The surface this antibody Fv covers belongs to a DUF1059 domain-containing protein from Nitrososphaerota. It is made of helices and adjoining loops, and it mixes charged, aromatic and aliphatic side chains.

Target sequence: MKYNIQKNITKSKLIKLKCSDYGFECGFSVEGDTEAVIEEFGAHTENEHGIDYSKEALMQFILRKTS

Starting design: VH: QVQLVQSGAEVKKPGASVKVSCKASGYTFNDDEAHWVRQAPGQGLEWMGRIYTKYGRIKYAPRLQDRVTMTRDTSTSTVYMELSSLRSEDTAVYYCAREDLFGNLYWGQGTTVTVSS VL: DVVMTQSPLSLPVTLGQPASISCKSSQSLYPIGLGSSLNWFQQRPGQSPRRLIYWASNRDSGVPDRFSGSGSGTDFTLKISRVEAEDVGVYYCMQSLFQPKTFGQGTRLEIK

Backbone model:
């Protein structure tokens, strides 16, 4: 349970990114920890949509989901 | 303090290969992206490709994909770029650039590669 | 490949005066969640490139506020409000939305 996060270690959350949330007509989604989501979502958009998100951009997508 | 240090200048003959290294110090990179960019004398910048260092996913510029190989060694925080079948047109300064997950961008000092007969 | 076209290619400027550099892309750099993936770089004589601007308008860390970026779609601009002697160099735009990533031809800024 996450409620006093500044001083305490919280458990990792599973993050889900959906390709349709970013303007693609695409049903792909990935759920996992931060590292897995960055790699799998980035690989998908690169391979299927020709879009090369930087790791920084993908990290920002994730941070917006967890804030 | 992060520094990217590239290997020294190279002189090569046409048809040879060159392998340039780029080592991070002051910080251990583990889930970043490394880019290679070259600049021929008096010319602009050309993106050559990038490698994501955690899982090794690579994208090469299509113009170079048949001749360029990028690798990494995470135990030494080093990335490599190898360019084969060298031509005089490959004479350039080769830069590595590394971007972390927070958007900080670091550059190596550049490696001059000269291809001449 | 997406072609990035800069103008002017040579930009002599009087010290203390403003400067403006245009960058046009052959395809729209439509925002995909974060804004346009358009970067500006400065390369001083004999040095490695340095990023000034990312996502079209965000200054990188340590970049003076006299530098500003603007634009969207296909048209982007880098402005220097008051040129200083240290600003001499070549300026490049770069798109990072489409593979391969591509740079403009560069704009050489000189003090006249």
């Amino acid at each position: 349970m996450k409620y006093n996060i500044q001083k305490n270690i919280t458990k990792s959350k599973l993050i889900k990114l959906k390709c349709s949330d970013y303007g693609f007509e695409c049903g792909f989604s990935v759920e996992g920890d931060t590292e897995a989501v960055i790699e799998e979502f980035g690989a998908h958009t690169e391979n299927e949509h020709g879009i090369d998100y930087s790791k920084e951009a993908l990290m920002q997508f994730i941070l917006r989901k967890t804030s | 303090q992060v520094q990217l240090v590239q290997s020294g200048a190279e002189v090569k003959k046409p048809g040879a290969s060159v392998k340039v290294s780029c080592k991070a110090s002051g910080y251990t990179f583990n889930d970043d992206e490394a880019h290679w960019v070259r600049q021929a004398p008096g010319q602009g910048l050309e993106w050559m490709g990038r490698i994501y260092t955690k899982y090794g996913r690579i994208k090469y510029a299509p113009r170079l994909q048949d001749r360029v190989t990028m690798t990494r060694d995470t135990s030494t925080s080093t990335v490599y770029m190898e360019l084969s079948s060298l031509r005089s047109e490959d004479t350039a300064v080769y830069y590595c650039a590394r971007e972390d997950l927070f958007g900080n961008l670091y550059w190596g000092q550049g490696t001059t590669v000269t291809v001449s007969s | 490949d997406v072609v990035m076209t800069q103008s002017p290619l040579s930009l002599p400027v009087t010290l203390g005066q403003p400067a403006s550099i245009s960058c046009k892309s052959s395809q729209s750099l439509y925002p995909i969640g974060l804004g346009s993936s358009l970067n500006w770089f400065q390369q001083r004589p004999g040095q490695s490139p340095r990023r000034l601007i990312y996502w079209a308008s965000n200054r990188d860390s340590g970049v003076p506020d006299r530098f500003s970026g603007s634009g969207s779609g296909t048209d982007f601009t880098l402005k220097i409000s008051r040129v200083e002697a240290e600003d001499v160099g070549v300026y490049y735009c770069m798109q990072s939305l489409f593979q391969p990533k591509t740079f403009g031809q560069g704009t050489r800024l000189e003090i006249k």

The structures and outcomes described here are all computed, not measured. Residues are numbered sequentially along each chain. Each variant is compared with the parent sequence, meaning the best design up to that point.

Does heavy-chain R57N with light-chain L34F weaken binding?

Yes, it is predicted to, and the starting design is kept. Neither sequence can be placed reliably on the target, so there are no dependable contacts to explain the difference.

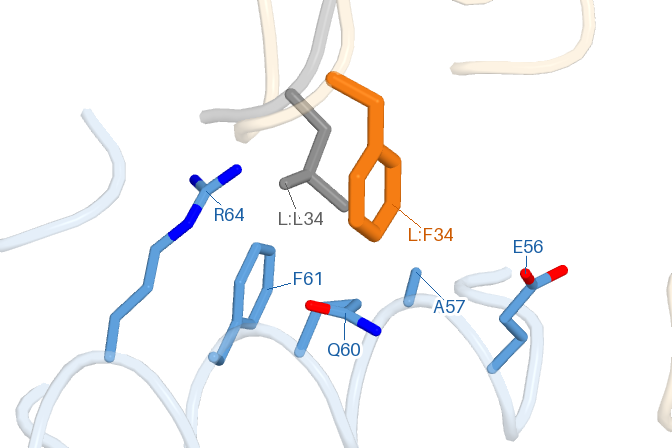
Light-chain L34F is shown with the old side chain in gray, the new one in orange, and target residues including Q60, F61 and R64 in blue. Each close-up shows one of several predicted models, with close polar atoms joined by dashes; a bond that most other predictions lack is treated as absent in the text.

Is heavy-chain L101V a replacement I'd regret ordering?

No, predicted binding improves, and this becomes the parent sequence. The binder now takes a definite position, with the valine resting against target K55 and M59. A shorter, branched side chain may fit more easily there, though the leucine has no reliable contacts to compare.

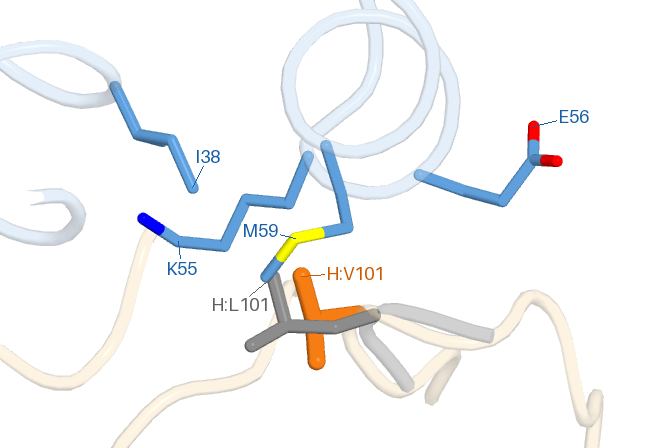
Heavy-chain L101V is shown with target K55, E56 and M59.

Is heavy-chain F102Y with light-chain P31V/G33E an improvement over the parent sequence?

Yes, a large one in the prediction, and all three replacements carry forward. Light-chain P31 makes no consistent contact, whereas valine lies against the rings of target Y53 and F61. Light-chain E33 keeps the glycine's backbone hydrogen bond to target R64 and adds packing against that arginine. Heavy-chain position 102 stays at the fringe with either ring.

Nearby, light-chain I32 shifts from target Y53 to Y22, while light-chain L97 takes up contact with target Y53. Fuller coverage of these aromatic residues plausibly helps, but no single replacement can be credited.

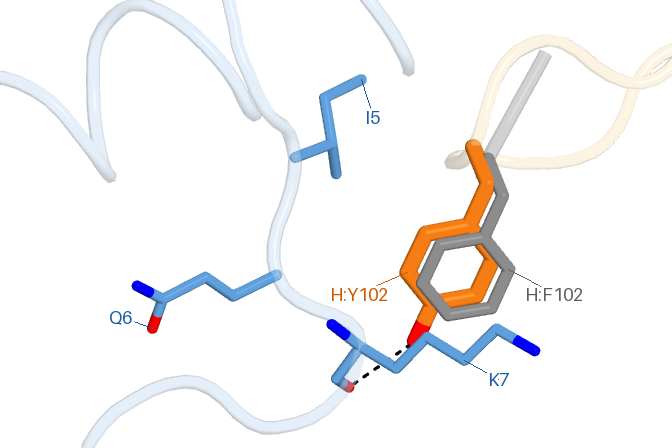
Heavy-chain F102Y is shown with target I5, Q6 and K7, with the old binder laid onto the new pose.

Is heavy-chain Y52R with light-chain E33R better, worse or a tie?

Worse, as modelled, so it is set aside. Heavy-chain R52 keeps the tyrosine's hydrogen bond to the target Y53 backbone and its contact with target K55, but loses the hydrogen bond to target D52. Light-chain R33 gives up the backbone hydrogen bond and packing at target R64, perhaps because the two positive charges repel. Either replacement could be responsible.

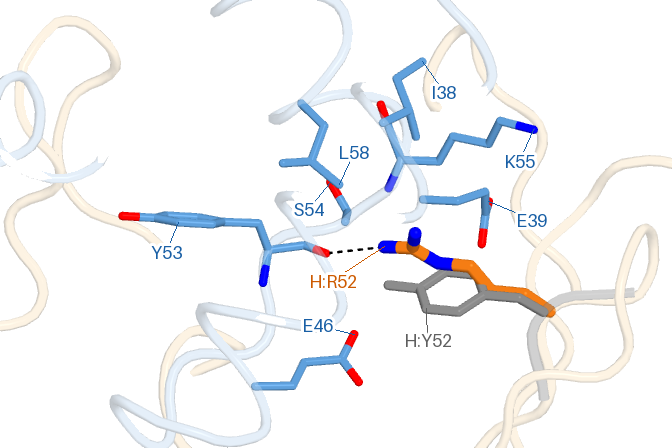
Heavy-chain Y52R is shown with target E46, Y53 and K55.

Imagine the parent sequence with light-chain E33Y/S36D/Q99R. How would its affinity compare?

Predicted affinity is roughly unchanged, and the parent sequence stays. Light-chain Y33 trades the hydrogen bond to target R64 for one to the target D21 backbone, and lies against target Y22 and R64. Light-chain R99 adds a salt bridge to target E46, while light-chain position 36 still has no stable contact. These gains may be offset in the heavy chain, where R50 and K54 lose salt bridges to target E46 and E35, respectively, and heavy-chain Y52 loses its bond to the target Y53 backbone.

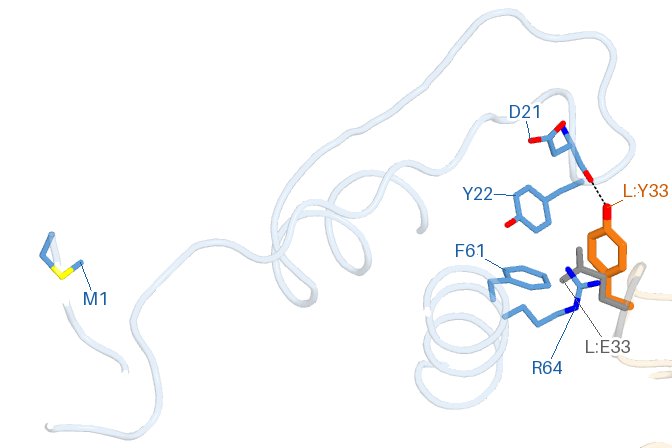
Light-chain E33Y is shown with target D21, Y22 and R64.

Does heavy-chain R57N with light-chain I32F weaken binding?

Yes, predicted binding falls sharply. Heavy-chain R57 forms salt bridges with target E39 and E46 and rests against target A43, whereas the short, neutral asparagine only grazes target E39. Light-chain F32 also loses the isoleucine's close fit against target Y22. The missing salt bridges are a likely cause, although this pair cannot separate the two effects.

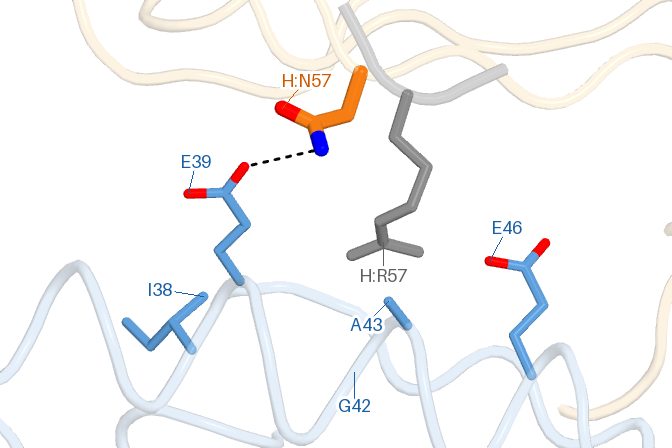
Heavy-chain R57N is shown with target E39, A43 and E46.

Would I regret ordering heavy-chain R57F alone?

Probably, since computed binding is far worse. The ring still lies against target E39 but cannot form either salt bridge, and heavy-chain V101 also loses its packing against target M59. This variant isolates the arginine, and suggests that bulk cannot stand in for a long, positive side chain between two glutamates.

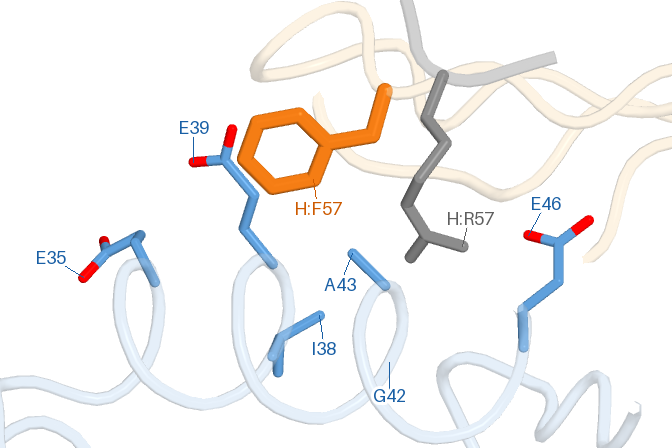
Heavy-chain R57F is shown with target E39, G42, A43 and E46.

Is heavy-chain Y52W/Y55V an improvement?

No, it is predicted to be on par, and is not adopted. The tryptophan exchanges hydrogen bonds to target D52 and the Y53 backbone for packing against target I38, K55 and L58. The small valine hardly reaches target E39, which the tyrosine it replaces leans on. Elsewhere, heavy-chain K59 pairs with target E46 and light-chain K101 bonds to the target D52 backbone, so gains and losses may balance.

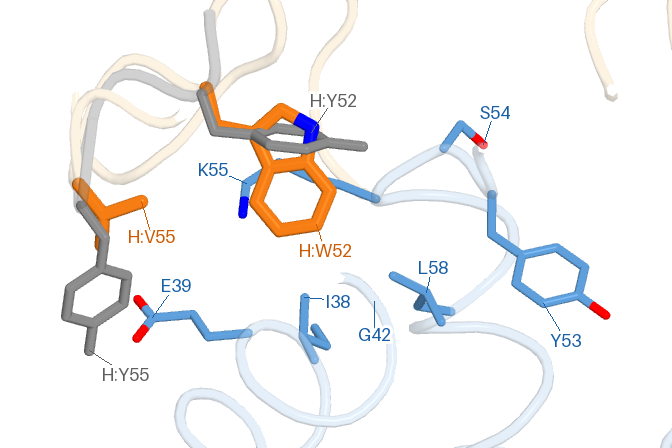
Heavy-chain Y52W/Y55V is shown with target I38, E39, K55 and L58.

Better, worse or a tie: where does heavy-chain Y55R/I58H with light-chain I32W land?

It comes out worse in the prediction. Heavy-chain R55 keeps contact with target E39 and adds a salt bridge to target E35. Heavy-chain position 58 still only brushes target E46, and light-chain W32 meets target Y22 as the isoleucine does. The contacts do not explain the decline.

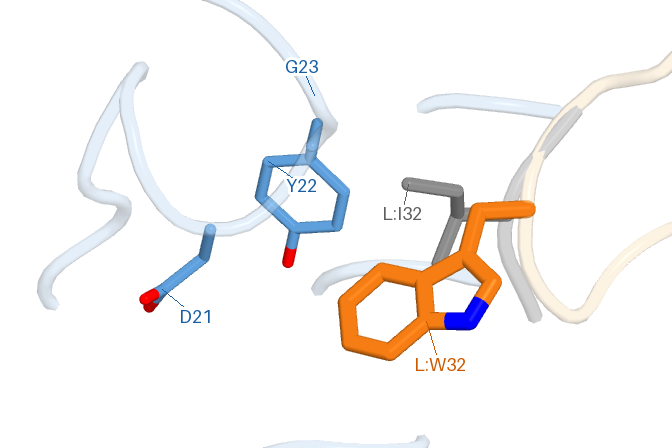
Light-chain I32W is shown with target D21, Y22 and G23.

Suppose the only replacement is light-chain E33M. How would affinity compare?

It is expected to be comparable, so the glutamate stays. Methionine keeps both the backbone hydrogen bond and the packing at target R64, and also reaches target Y22. This suggests that the position does not need a negative charge, since an uncharged chain can lie along the arginine too.

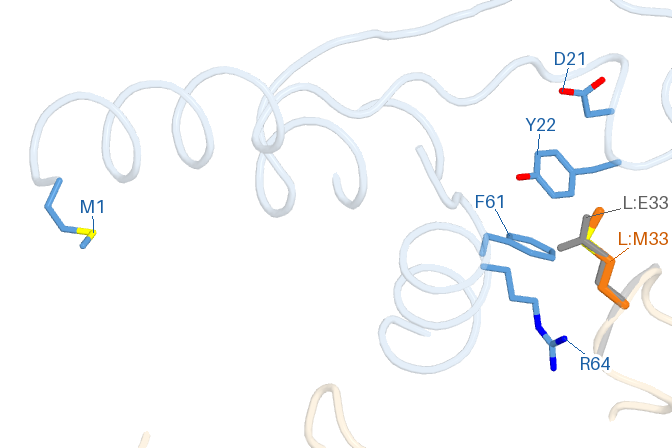
Light-chain E33M is shown with target Y22, F61 and R64.

Does heavy-chain K59Y with light-chain S57L weaken binding?

No, modelled binding looks unaffected, and the parent sequence stands. Heavy-chain position 59 only skims target E46 with either residue, and light-chain position 57 makes no consistent contact, which may be why both tolerate change. Light-chain Q99 gains packing and a backbone hydrogen bond with target G50, without evident benefit.

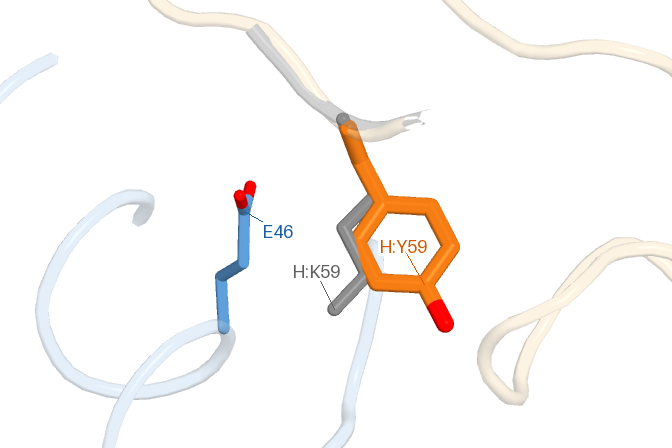
Heavy-chain K59Y is shown with target E46.

Would ordering heavy-chain R57Y with light-chain S96T be cause for regret?

Probably, as predicted binding gets worse. The tyrosine hydrogen bonds to target E39 and rests against it, but both of the arginine's salt bridges disappear. Light-chain position 96 remains at the edge of target D52, while light-chain K101 gains contacts with that aspartate. The likeliest reading is that a neutral hydrogen bond cannot fully replace two charge pairs.

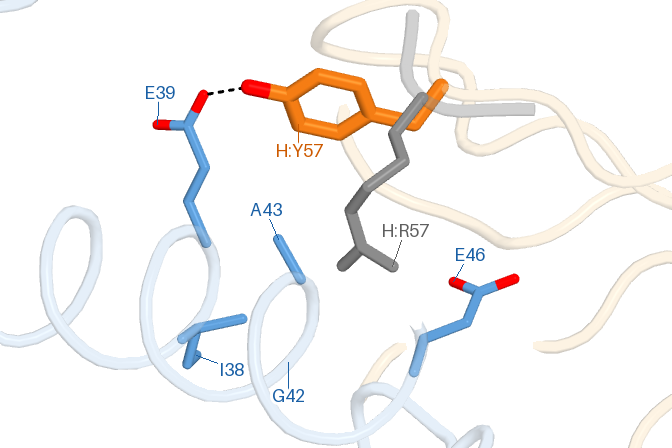
Heavy-chain R57Y is shown with target E39, A43 and E46.

Does light-chain W55M improve on the parent sequence?

No, it is a large predicted step backward. The tryptophan hydrogen bonds to target E56 and sits against target A57, while methionine holds no steady contact. The indole offers a broad, flat surface and a hydrogen-bond donor together, and the flexible methionine apparently replaces neither.

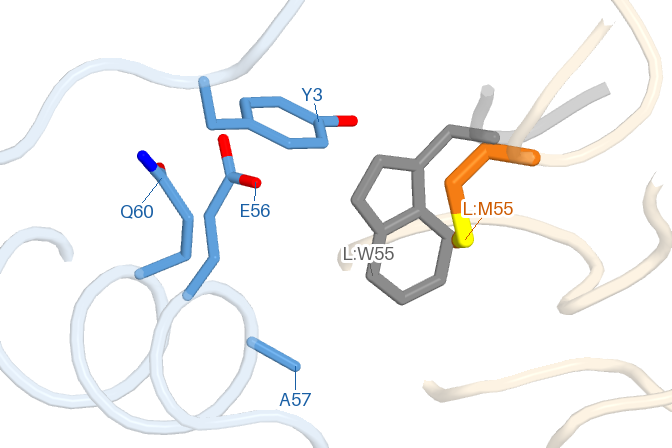
Light-chain W55M is shown with target E56, A57 and Q60.

Is heavy-chain E33D/Y52R better, worse or a tie?

Better, as computed, and it becomes the parent sequence. Heavy-chain R52 exchanges the tyrosine's hydrogen bond to target D52 for a salt bridge with target E46, keeping the contacts with target Y53 and K55. The shorter heavy-chain D33 gives up packing against target S54 and a hydrogen bond to the target K55 backbone. Light-chain Q99 and K101 gain hydrogen bonds to the backbone of target G50 and D52, respectively.

In its earlier pairing with light-chain E33R, heavy-chain Y52R forms no such salt bridge and the variant fares worse. Its value may depend on its neighbours, and neither replacement here is tested alone.

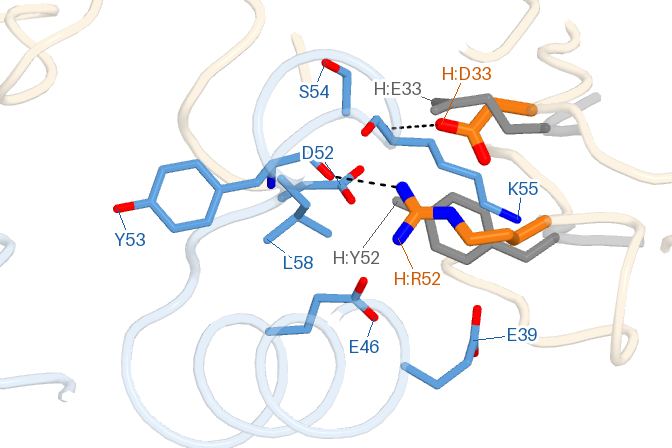
Heavy-chain E33D/Y52R is shown with target E46, D52, Y53, S54 and K55.

Picture this parent sequence with only heavy-chain V101L. What happens to affinity?

Predicted affinity stays about the same, and valine is retained. The restored leucine makes only glancing contact with target K55, E56 and M59, where valine sits closely against target K55 and M59. Valine's earlier advantage does not reappear, perhaps because the rest of the interface now holds the binder in place.

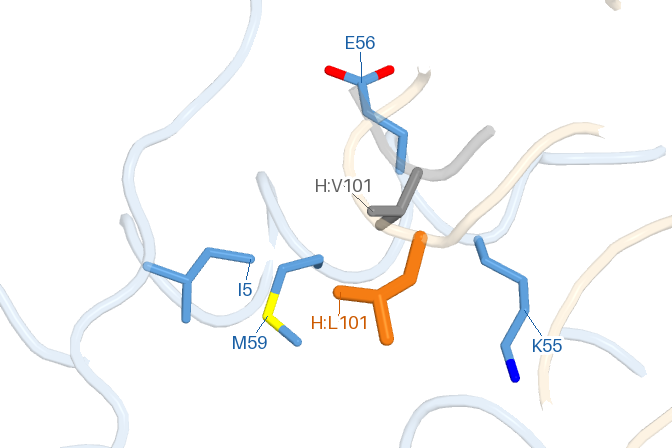
Heavy-chain V101L is shown with target K55, E56 and M59.

Does heavy-chain R57Y with light-chain L34V weaken binding?

Yes, by a wide predicted margin. The tyrosine scarcely reaches target E39, both of the arginine's salt bridges are gone, and heavy-chain R52 loses its own bridge to target E46. Heavy-chain D31 also ends up near the like-charged target E39. Light-chain L34 spans target A57, Q60, F61 and R64, whereas valine keeps only Q60 and F61 of these. Both replacements may contribute.

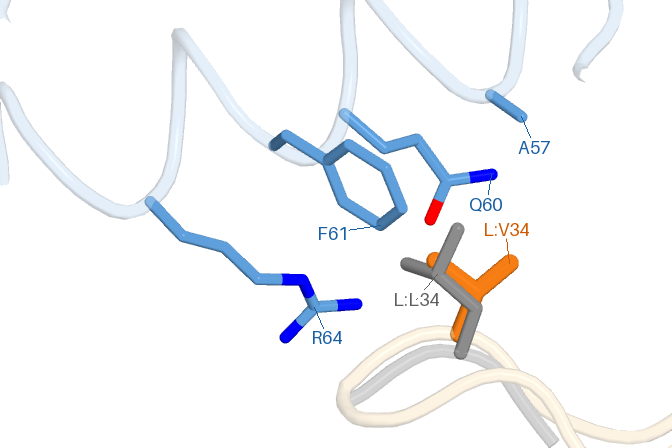
Light-chain L34V is shown with target A57, Q60, F61 and R64.

The best design overall carries heavy-chain E33D/Y52R/L101V/F102Y and light-chain P31V/G33E. It has a confidently modelled interface and is predicted to bind far better than the starting design.

Final sequence: VH: QVQLVQSGAEVKKPGASVKVSCKASGYTFNDDDAHWVRQAPGQGLEWMGRIRTKYGRIKYAPRLQDRVTMTRDTSTSTVYMELSSLRSEDTAVYYCAREDVYGNLYWGQGTTVTVSS VL: DVVMTQSPLSLPVTLGQPASISCKSSQSLYVIELGSSLNWFQQRPGQSPRRLIYWASNRDSGVPDRFSGSGSGTDFTLKISRVEAEDVGVYYCMQSLFQPKTFGQGTRLEIK

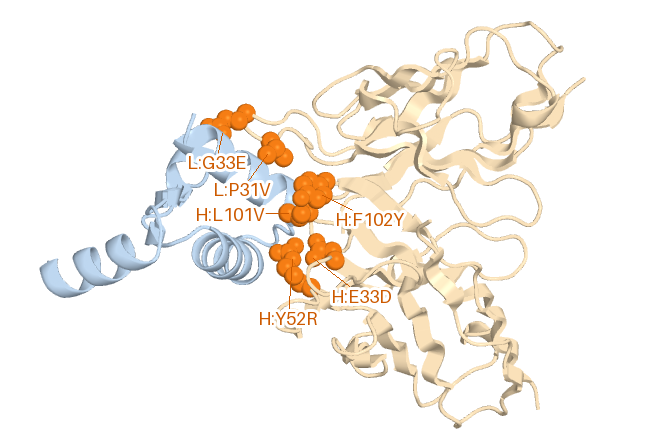
The whole final complex is shown with the target in pale blue, the binder in pale orange, and side chains that differ from the start as orange spheres.

What, then, does this target want from a binder?

The predictions favor long, positive side chains facing target E39, E46 and D52, supplied by heavy-chain R50, R52 and R57. The evidence is strongest for heavy-chain R57, since every variant that replaces it fares worse. They also favor tryptophan at light-chain position 55, against target E56 and A57.

Aliphatic side chains at light-chain positions 31, 32 and 34 cover target Y22 and F61, though none is tested alone. Light-chain L97, F98, Q99 and K101 hold the target loop from G50 to Y53 through packing, backbone hydrogen bonds and a salt bridge. There is latitude at light-chain position 33, which accepts glutamate or methionine, and at heavy-chain position 101, which accepts valine or leucine in the final setting.

The predictions argue against neutral replacements for heavy-chain R57 and against losing the light-chain W55 ring. Less certainly, because other replacements accompany them, they disfavor large aromatics at light-chain position 32, arginine at light-chain position 33, and valine or phenylalanine at light-chain position 34.